# Nanobody substitutions against a RelE/ParE family toxin

The target was a bacterial type II toxin-antitoxin system RelE/ParE family toxin.

Target sequence: MKKLTPDVRRKVAAAILTLEEDPRPNGCKKLKDRDGYRIRVGDYRVIYEVFDRQLLVSVIELGHRSDVYD

Starting nanobody, numbered sequentially along the chain: QVQLQESGGGLVQAGGSLRLSCAASGGSISTYLMAWFRQAPGKAREFAAGINWSGDRTDYEDSVKGRFTISRDNAKNTMYLQMNSLKPEDTAVYYCAAIESRRGLYRLLAELYPYWGKGTQVTVSS

Co-folded model of the target and the binder:
Amino acid sequence: MKKLTPDVRRKVAAAILTLEEDPRPNGCKKLKDRDGYRIRVGDYRVIYEVFDRQLLVSVIELGHRSDVYD
Amino acid sequence: QVQLQESGGGLVQAGGSLRLSCAASGGSISTYLMAWFRQAPGKAREFAAGINWSGDRTDYEDSVKGRFTISRDNAKNTMYLQMNSLKPEDTAVYYCAAIESRRGLYRLLAELYPYWGKGTQVTVSS
């Protein structure tokens, strides 16, 4: 399990909680080869899915920008 | 600050049942997304079950669907995990986790939860 600093965890979590109100914010991108979206928070990417009919968000991956695995 | 304490772990034979509790103090869980994670020796901590703030949405890892039931009692400030039909592969330390969320977030990676219990050991013998 990758360990996040408390500051990074707070920033990433705050960005994710904002997705609850706006699941496609400026700077999000729809993933090319899989279902879902990504946003960037600092050096990290957050991969998430949106279920519009139920207004649900599922965060499924967290990646560091130095790790190339779109 | 919310503090979490798990209880209810123990040794049980395969096919048996246990009920875990996650009691919260220092704040109300009524606006919190809560989850159970488990960690077997030498393995990464993995999601087992989650429940949204109101309790009307639940989510389960495939390996526990139909056997585990997550629930919450906001009046008692406590979350539960009912584990039935236990298997040796369910042996792990079980952790409860919480984050404030009042809307549609229903699954979150372990790394992003700010509040955790100390864990309770569940051992299922064959």

All structures and binding outcomes described here were computed, and none was measured in an experiment.

## 1. L109Y

In the starting design, the first parent, CDR3 residue L109 rested against target V59, I60, E61 and L62. The tyrosine mutant was expected to be a weaker binder, so the parent was kept. No reliable pose emerged, but the larger ring may have been hard to fit against this stretch of the target.

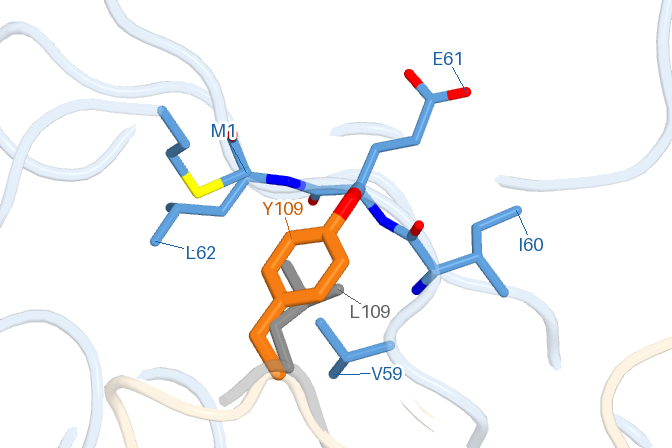
L109Y is shown with target M1 and V59 to L62, with the old side chain gray, the new one orange and target residues blue. In every panel, a dashed line is a polar contact in that particular model; the text counts only contacts that most of the models share.

## 2. G104N

The backbone of CDR3 residue G104 hydrogen-bonded to that of target V57, a strand residue. Asparagine was predicted to be deleterious and was dropped. Its placement was uncertain. Glycine can adopt backbone angles that other residues find costly, which may have suited the loop here.

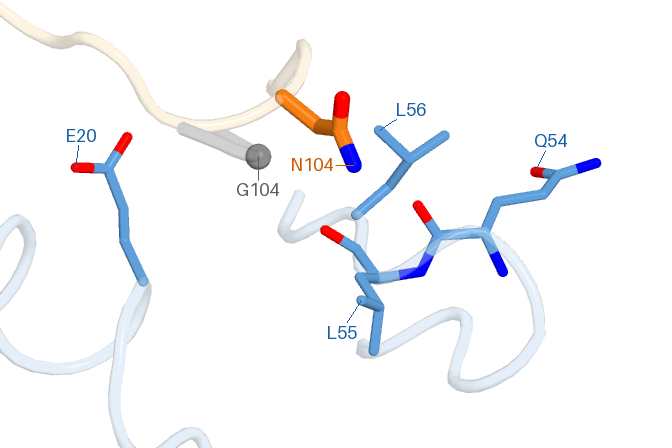
G104N, laid onto the parent's pose, is shown with target E20, Q54, L55 and L56.

## 3. Y106W

CDR3 residue Y106 lay against target F51, L56, V57 and S58 and formed a backbone hydrogen bond with V57. Tryptophan was expected to reduce affinity, and the parent stayed. The complex could not be modelled with confidence; perhaps the double ring was too bulky for the site.

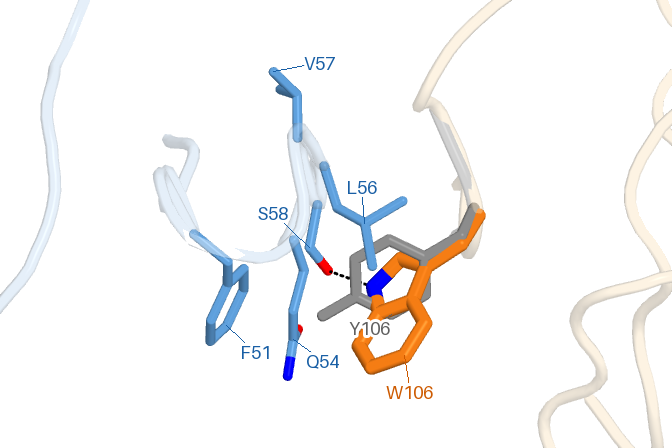
Y106W is shown with target F51, Q54, L56, V57 and S58.

## 4. L108P and L109P

Two adjacent CDR3 leucines were replaced: L108, which touched target I16 and V59, and L109, which touched V59 through L62. The predicted effect was negative, and the pair was discarded. There was no dependable pose. Consecutive prolines restrict a backbone and may have distorted the loop, though neither can be blamed individually.

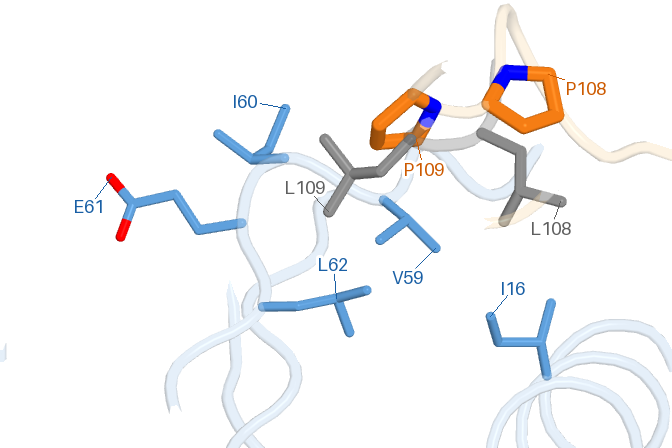
L108P and L109P are shown with target I16 and V59 to L62.

## 5. G104Y

Tyrosine replaced the CDR3 glycine whose backbone paired with target V57. This mutant was expected to be a weaker binder and was not kept. Its binding mode was unresolved, but two dissimilar side chains faring poorly suggested that the position benefited from being small or flexible.

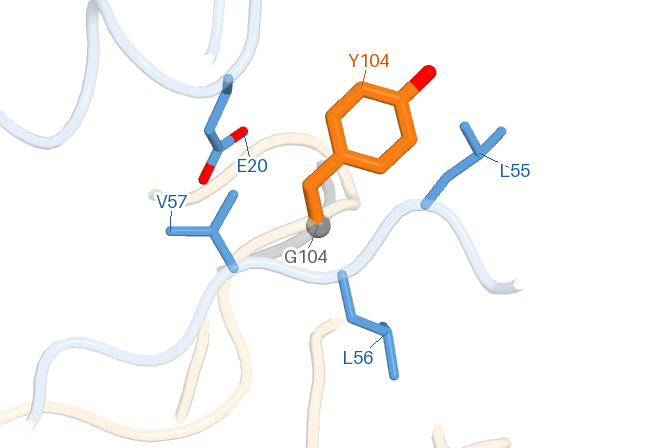
G104Y is shown with target E20, L55, L56 and V57.

## 6. R57W and S101T

Binder R57, in CDR2, leaned on target L56, while CDR3 residue S101 hydrogen-bonded to E20 on a target helix. Together the substitutions were predicted to be deleterious, leaving the parent in place. No trustworthy pose was obtained. Both add bulk, and the effect of one cannot be separated from the other.

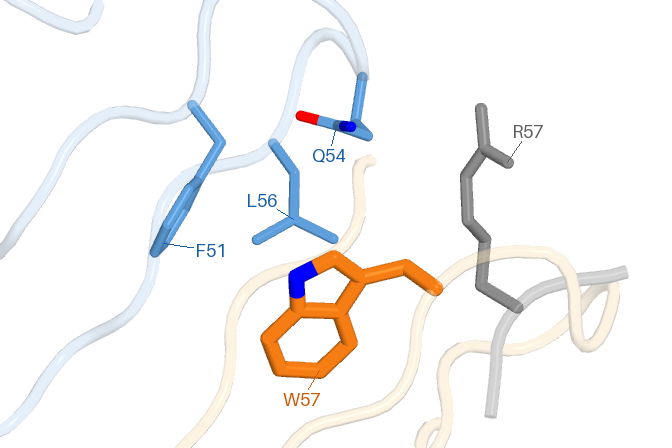
R57W is shown with target F51, Q54 and L56.

## 7. L112N

CDR3 residue L112 made a hydrophobic contact with V12, in a helical part of the target. Asparagine was expected to reduce affinity and was rejected. The pose was uncertain, but a polar amide is probably a poor partner for valine, which offers its side chain no hydrogen bond.

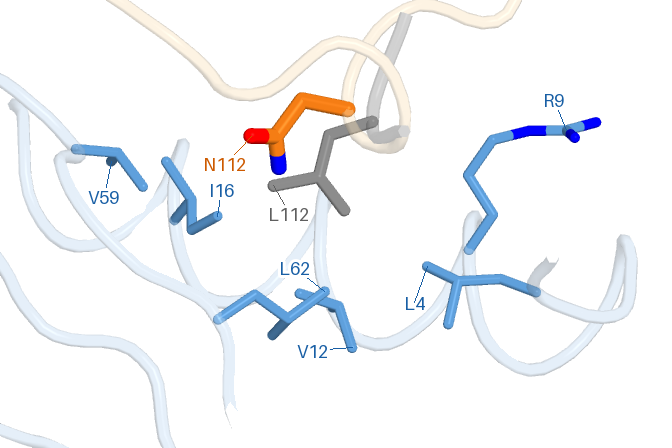
L112N, laid onto the parent's pose, is shown with target L4, R9, V12, I16, V59 and L62.

## 8. Y106F

This substitution removed the hydroxyl from the CDR3 ring that touched target F51, L56, V57 and S58. The mutant was expected to be a stronger binder and became the parent. F106 kept all those contacts, including the backbone bond to V57. The contacts therefore do not explain the gain, although a plain ring may be easier to bury on a largely nonpolar surface.

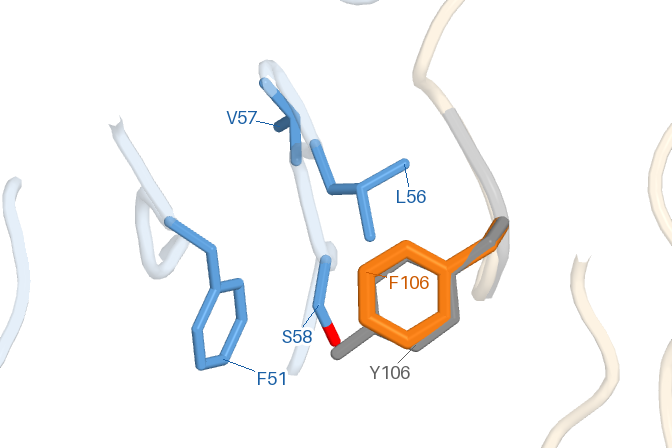
Y106F is shown with target F51, L56, V57 and S58.

## 9. L109D

Aspartate replaced the CDR3 leucine lying along target V59 through L62. The predicted effect was strongly negative, so the Y106F parent remained. No pose was reliable. A negative charge would plausibly be unwelcome beside hydrophobic V59 and L62 and acidic E61.

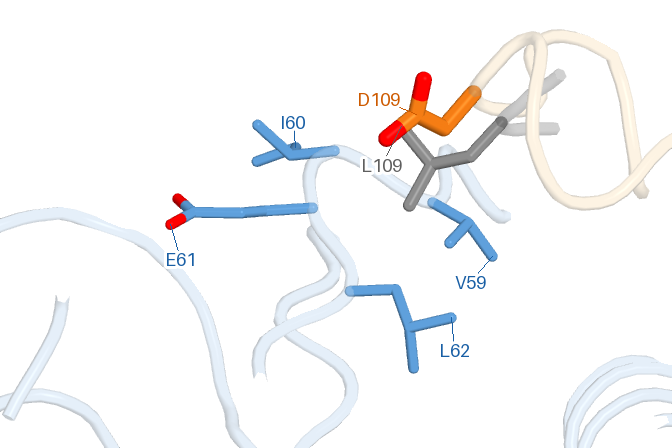
L109D is shown with target V59, I60, E61 and L62.

## 10. S101N

CDR3 residue S101, a hydrogen-bond partner of target E20, was this time changed alone. Asparagine was predicted to be deleterious and was not carried forward. The model gave no firm placement. Asparagine can also donate hydrogen bonds, so its greater size or different geometry may have been the difficulty.

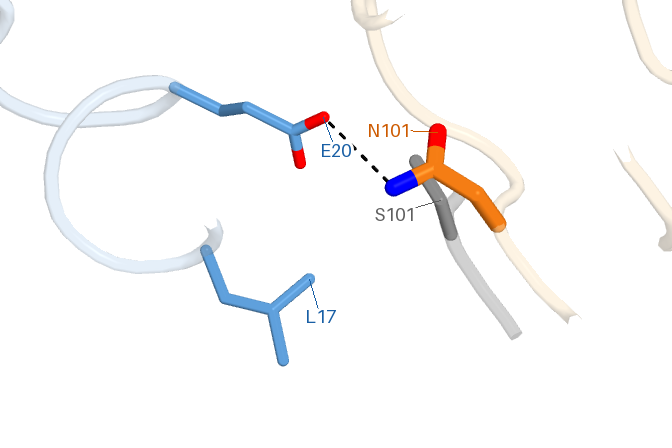
S101N is shown with target L17 and E20.

## 11. R103K

CDR3 residue R103 sat against the acidic target pair E20 and E21. Lysine was predicted to be neutral, and the parent was retained. K103 touched both glutamates, forming a salt bridge with E21 and a hydrogen bond from its backbone to E20; binder E111 also picked up target M1. Either long, positive side chain seemed to suit this patch.

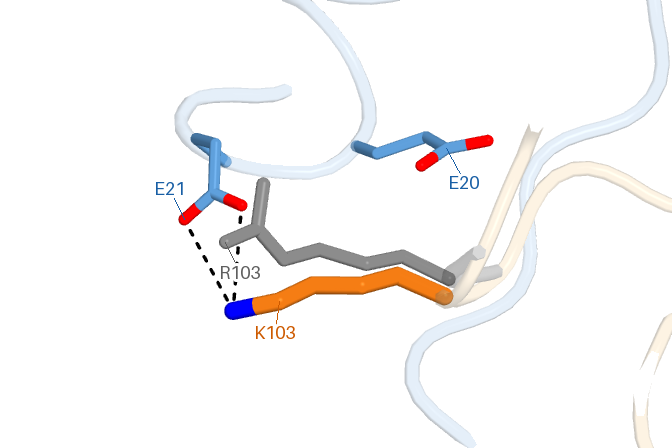
R103K is shown with target E20 and E21.

## 12. Y113W

CDR3 residue Y113 only grazed target R9. Tryptophan was expected to enhance affinity, and this mutant, carrying Y106F and Y113W, became the parent.

W113 still scarcely reached R9, but other contacts changed. Binder R57 moved from target L56 to L55, binder D59 met L56, and S101 traded its hydrogen bond to E20 for contact with L17. G104 lost its backbone bond to V57. The benefit was probably indirect, perhaps arising from how the larger ring positioned the loop.

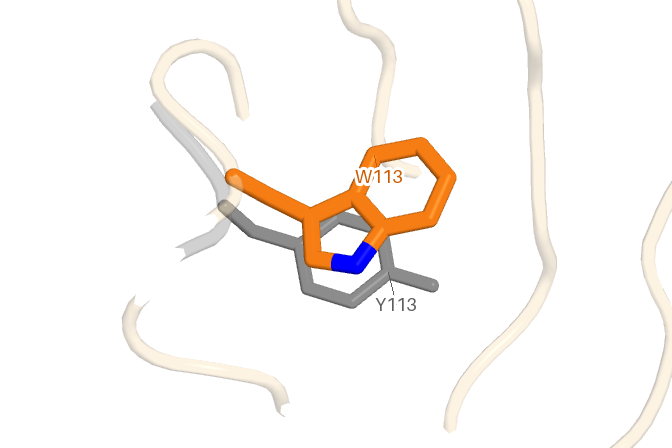
Y113W is shown with no target residue close enough to be drawn.

## 13. W53S and L109P

CDR2 residue W53 had no consistent target contact, whereas CDR3 residue L109 lay along target V59 through L62. The double mutant was expected to be a much stronger binder and took over as the parent.

S53 also lacked a steady contact, and P109 touched only V59. Binder I99 gained contact with target L17 as R103 lost it, the salt bridge to E21 passed from R103 to R102, and the R103 backbone bonded to E20. The loop may have settled into a better fit, but neither substitution can be credited alone. Proline at 109 had fared poorly alongside L108P in the starting design, so context evidently mattered.

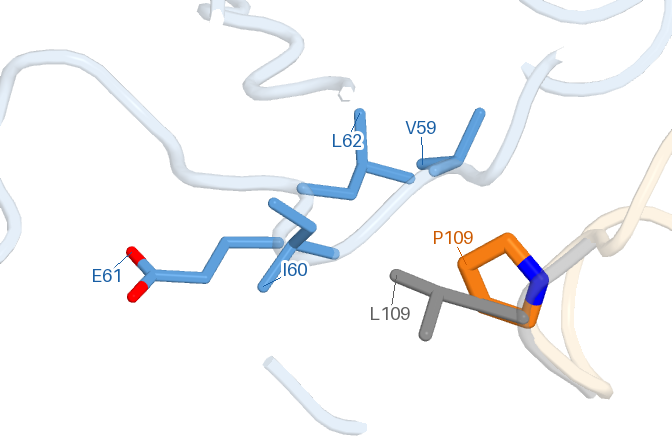
L109P is shown with target V59, I60, E61 and L62.

## 14. R107L

CDR3 residue R107 formed backbone hydrogen bonds with target V57 and V59 and rested on S58. Leucine was expected to reduce affinity sharply, and the parent was kept. No credible pose resulted. Leucine could in principle make the same backbone bonds, so arginine's length or charge may have mattered in a way the contacts do not reveal.

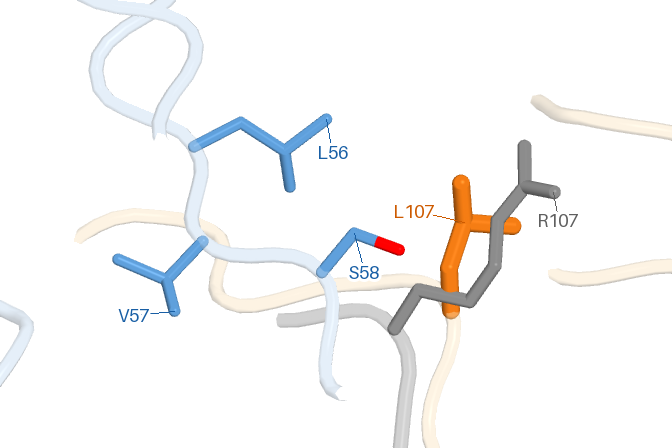
R107L is shown with target L56, V57 and S58.

## 15. F106K

In the current parent, CDR3 residue F106 occupied a different spot than when first introduced, against target I16, L17, E20 and V57. Lysine was predicted to be highly deleterious and was discarded.

The pose shifted, placing K106 on F51, L56 and S58, with a backbone bond to V57. Binder R57 slid from target L55 back to L56, binder D59 lost L56, and G104 again paired with V57. A charged chain probably could not replace the ring in the mostly hydrophobic space between helix and strand.

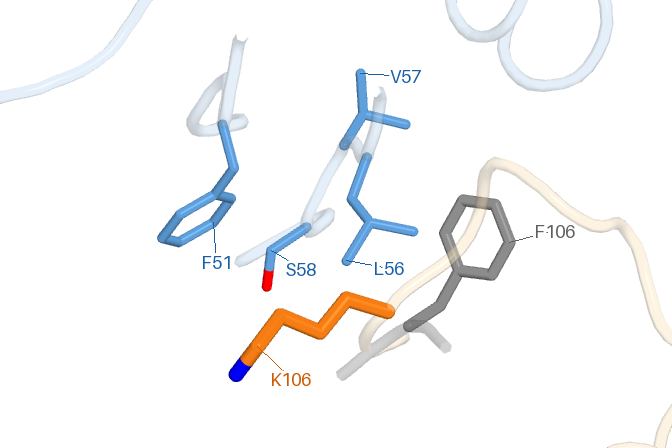
F106K is shown with target F51, L56, V57 and S58, with the parent laid onto the new pose.

## 16. S101Q and P114K

Both CDR3 residues made only marginal contact, S101 with target L17 and P114 with R9. The predicted effect of the pair was strongly negative, and the parent stood. The pose was unreliable. Glutamine may have crowded the loop, or losing proline may have loosened it, but the two contributions are inseparable here.

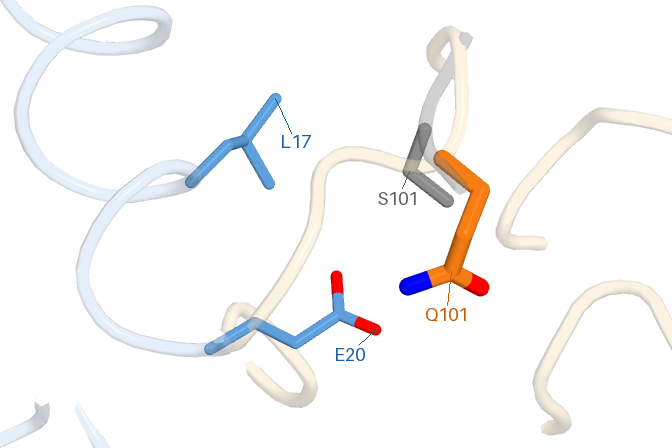
S101Q, laid onto the parent's pose, is shown with target L17 and E20.

## 17. G104Y

Tyrosine was tried again at CDR3 position 104, where the glycine backbone now hydrogen-bonded to target E20. The mutant was expected to be a weaker binder and was set aside.

Y104 kept that bond and added contacts with E20, L55 and V57. Binder L105 gained a backbone bond with target L55, while binder R57 lost its bond to the L55 backbone. That loss, or strain from replacing glycine, may have outweighed the extra packing.

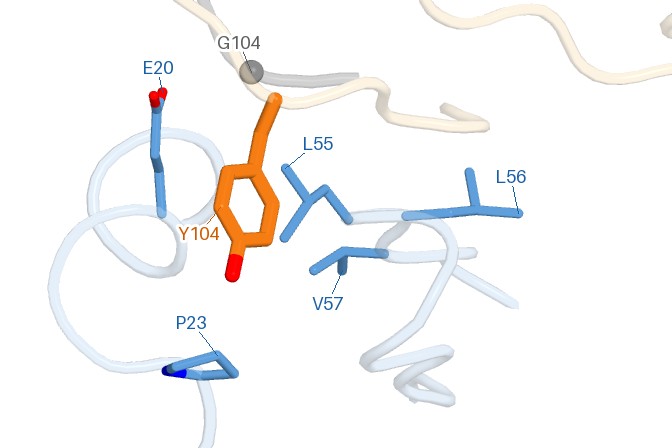
G104Y is shown with target E20, P23, L55, L56 and V57.

## 18. L112E

CDR3 residue L112 now contacted both V12 and L62 of the target. Glutamate was expected to reduce affinity greatly and was rejected. It gave no convincing pose. Burying a charge against two hydrophobic residues is probably costly, in keeping with the earlier result for polar asparagine.

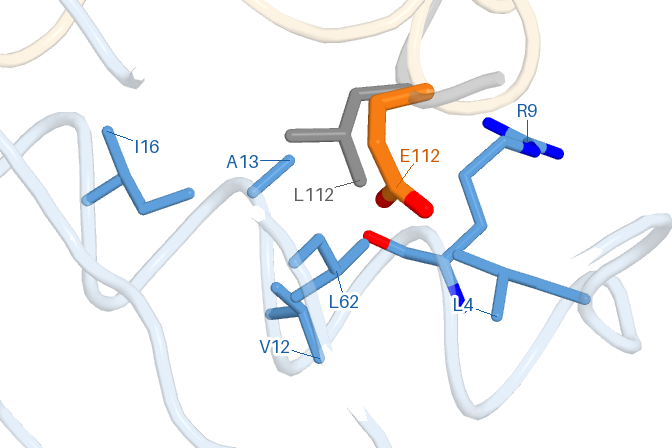
L112E, laid onto the parent's pose, is shown with target L4, R9, V12, A13, I16 and L62.

## 19. F106V

Valine replaced the CDR3 ring resting on target I16, L17, E20 and V57. This mutant was expected to be a far weaker binder, so the parent was unchanged.

V106 touched S58 and paired with the V57 backbone, but lost the helix contacts. Binder R57 and D59 shifted as they had with lysine, and S101 and R102 gained hydrogen bonds to E20. Hydrophobicity alone was apparently insufficient, with valine likely too short to fill the space.

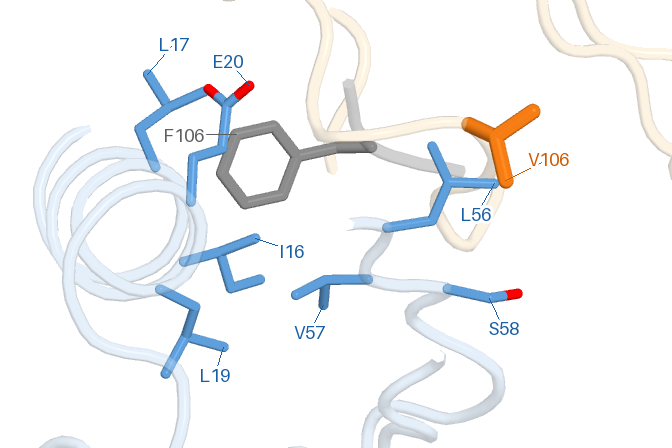
F106V is shown with target I16, L17, L19, E20, L56, V57 and S58.

## The best design and what the target wants

The best design was mutant 13, carrying W53S, Y106F, L109P and Y113W. It was predicted to bind far more strongly than the starting nanobody, with a confidently modelled interface.

Final sequence: QVQLQESGGGLVQAGGSLRLSCAASGGSISTYLMAWFRQAPGKAREFAAGINSSGDRTDYEDSVKGRFTISRDNAKNTMYLQMNSLKPEDTAVYYCAAIESRRGLFRLPAELWPYWGKGTQVTVSS

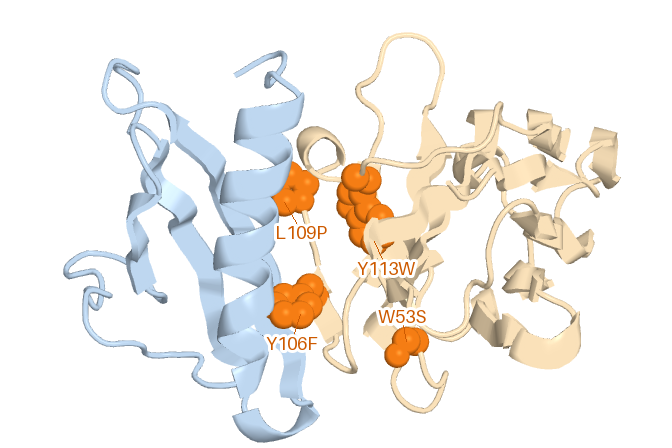
The final complex is shown with the target pale blue, the binder pale orange and side chains that differ from the start as orange spheres.

The predictions favored a CDR3 that pairs with the target strand while covering the neighboring helix. Binder L105 and R107 supplied backbone bonds to target V57 and V59, and phenylalanine at 106 packed against I16, L17, E20 and V57. Hydrophobic side chains also suited binder position 112, against V12 and L62, while I99 covered L17.

At the acidic patch, the models placed a positive side chain, R102, against target E21, with the backbones of R103 and G104 bonding to E20. Lysine was tolerated at 103 in an earlier parent. From CDR2, binder R57 and D59 held target L55 and L56. Tryptophan at 113 was favored despite minimal contact, as was the pairing of S53 with P109.

The predictions argued against replacing glycine at 104 with asparagine or tyrosine, enlarging serine at 101, or exchanging arginine at 107 for leucine. They also disfavored tryptophan, lysine or valine at 106, tyrosine or aspartate at 109, consecutive prolines at 108 and 109, and polar or charged residues at 112.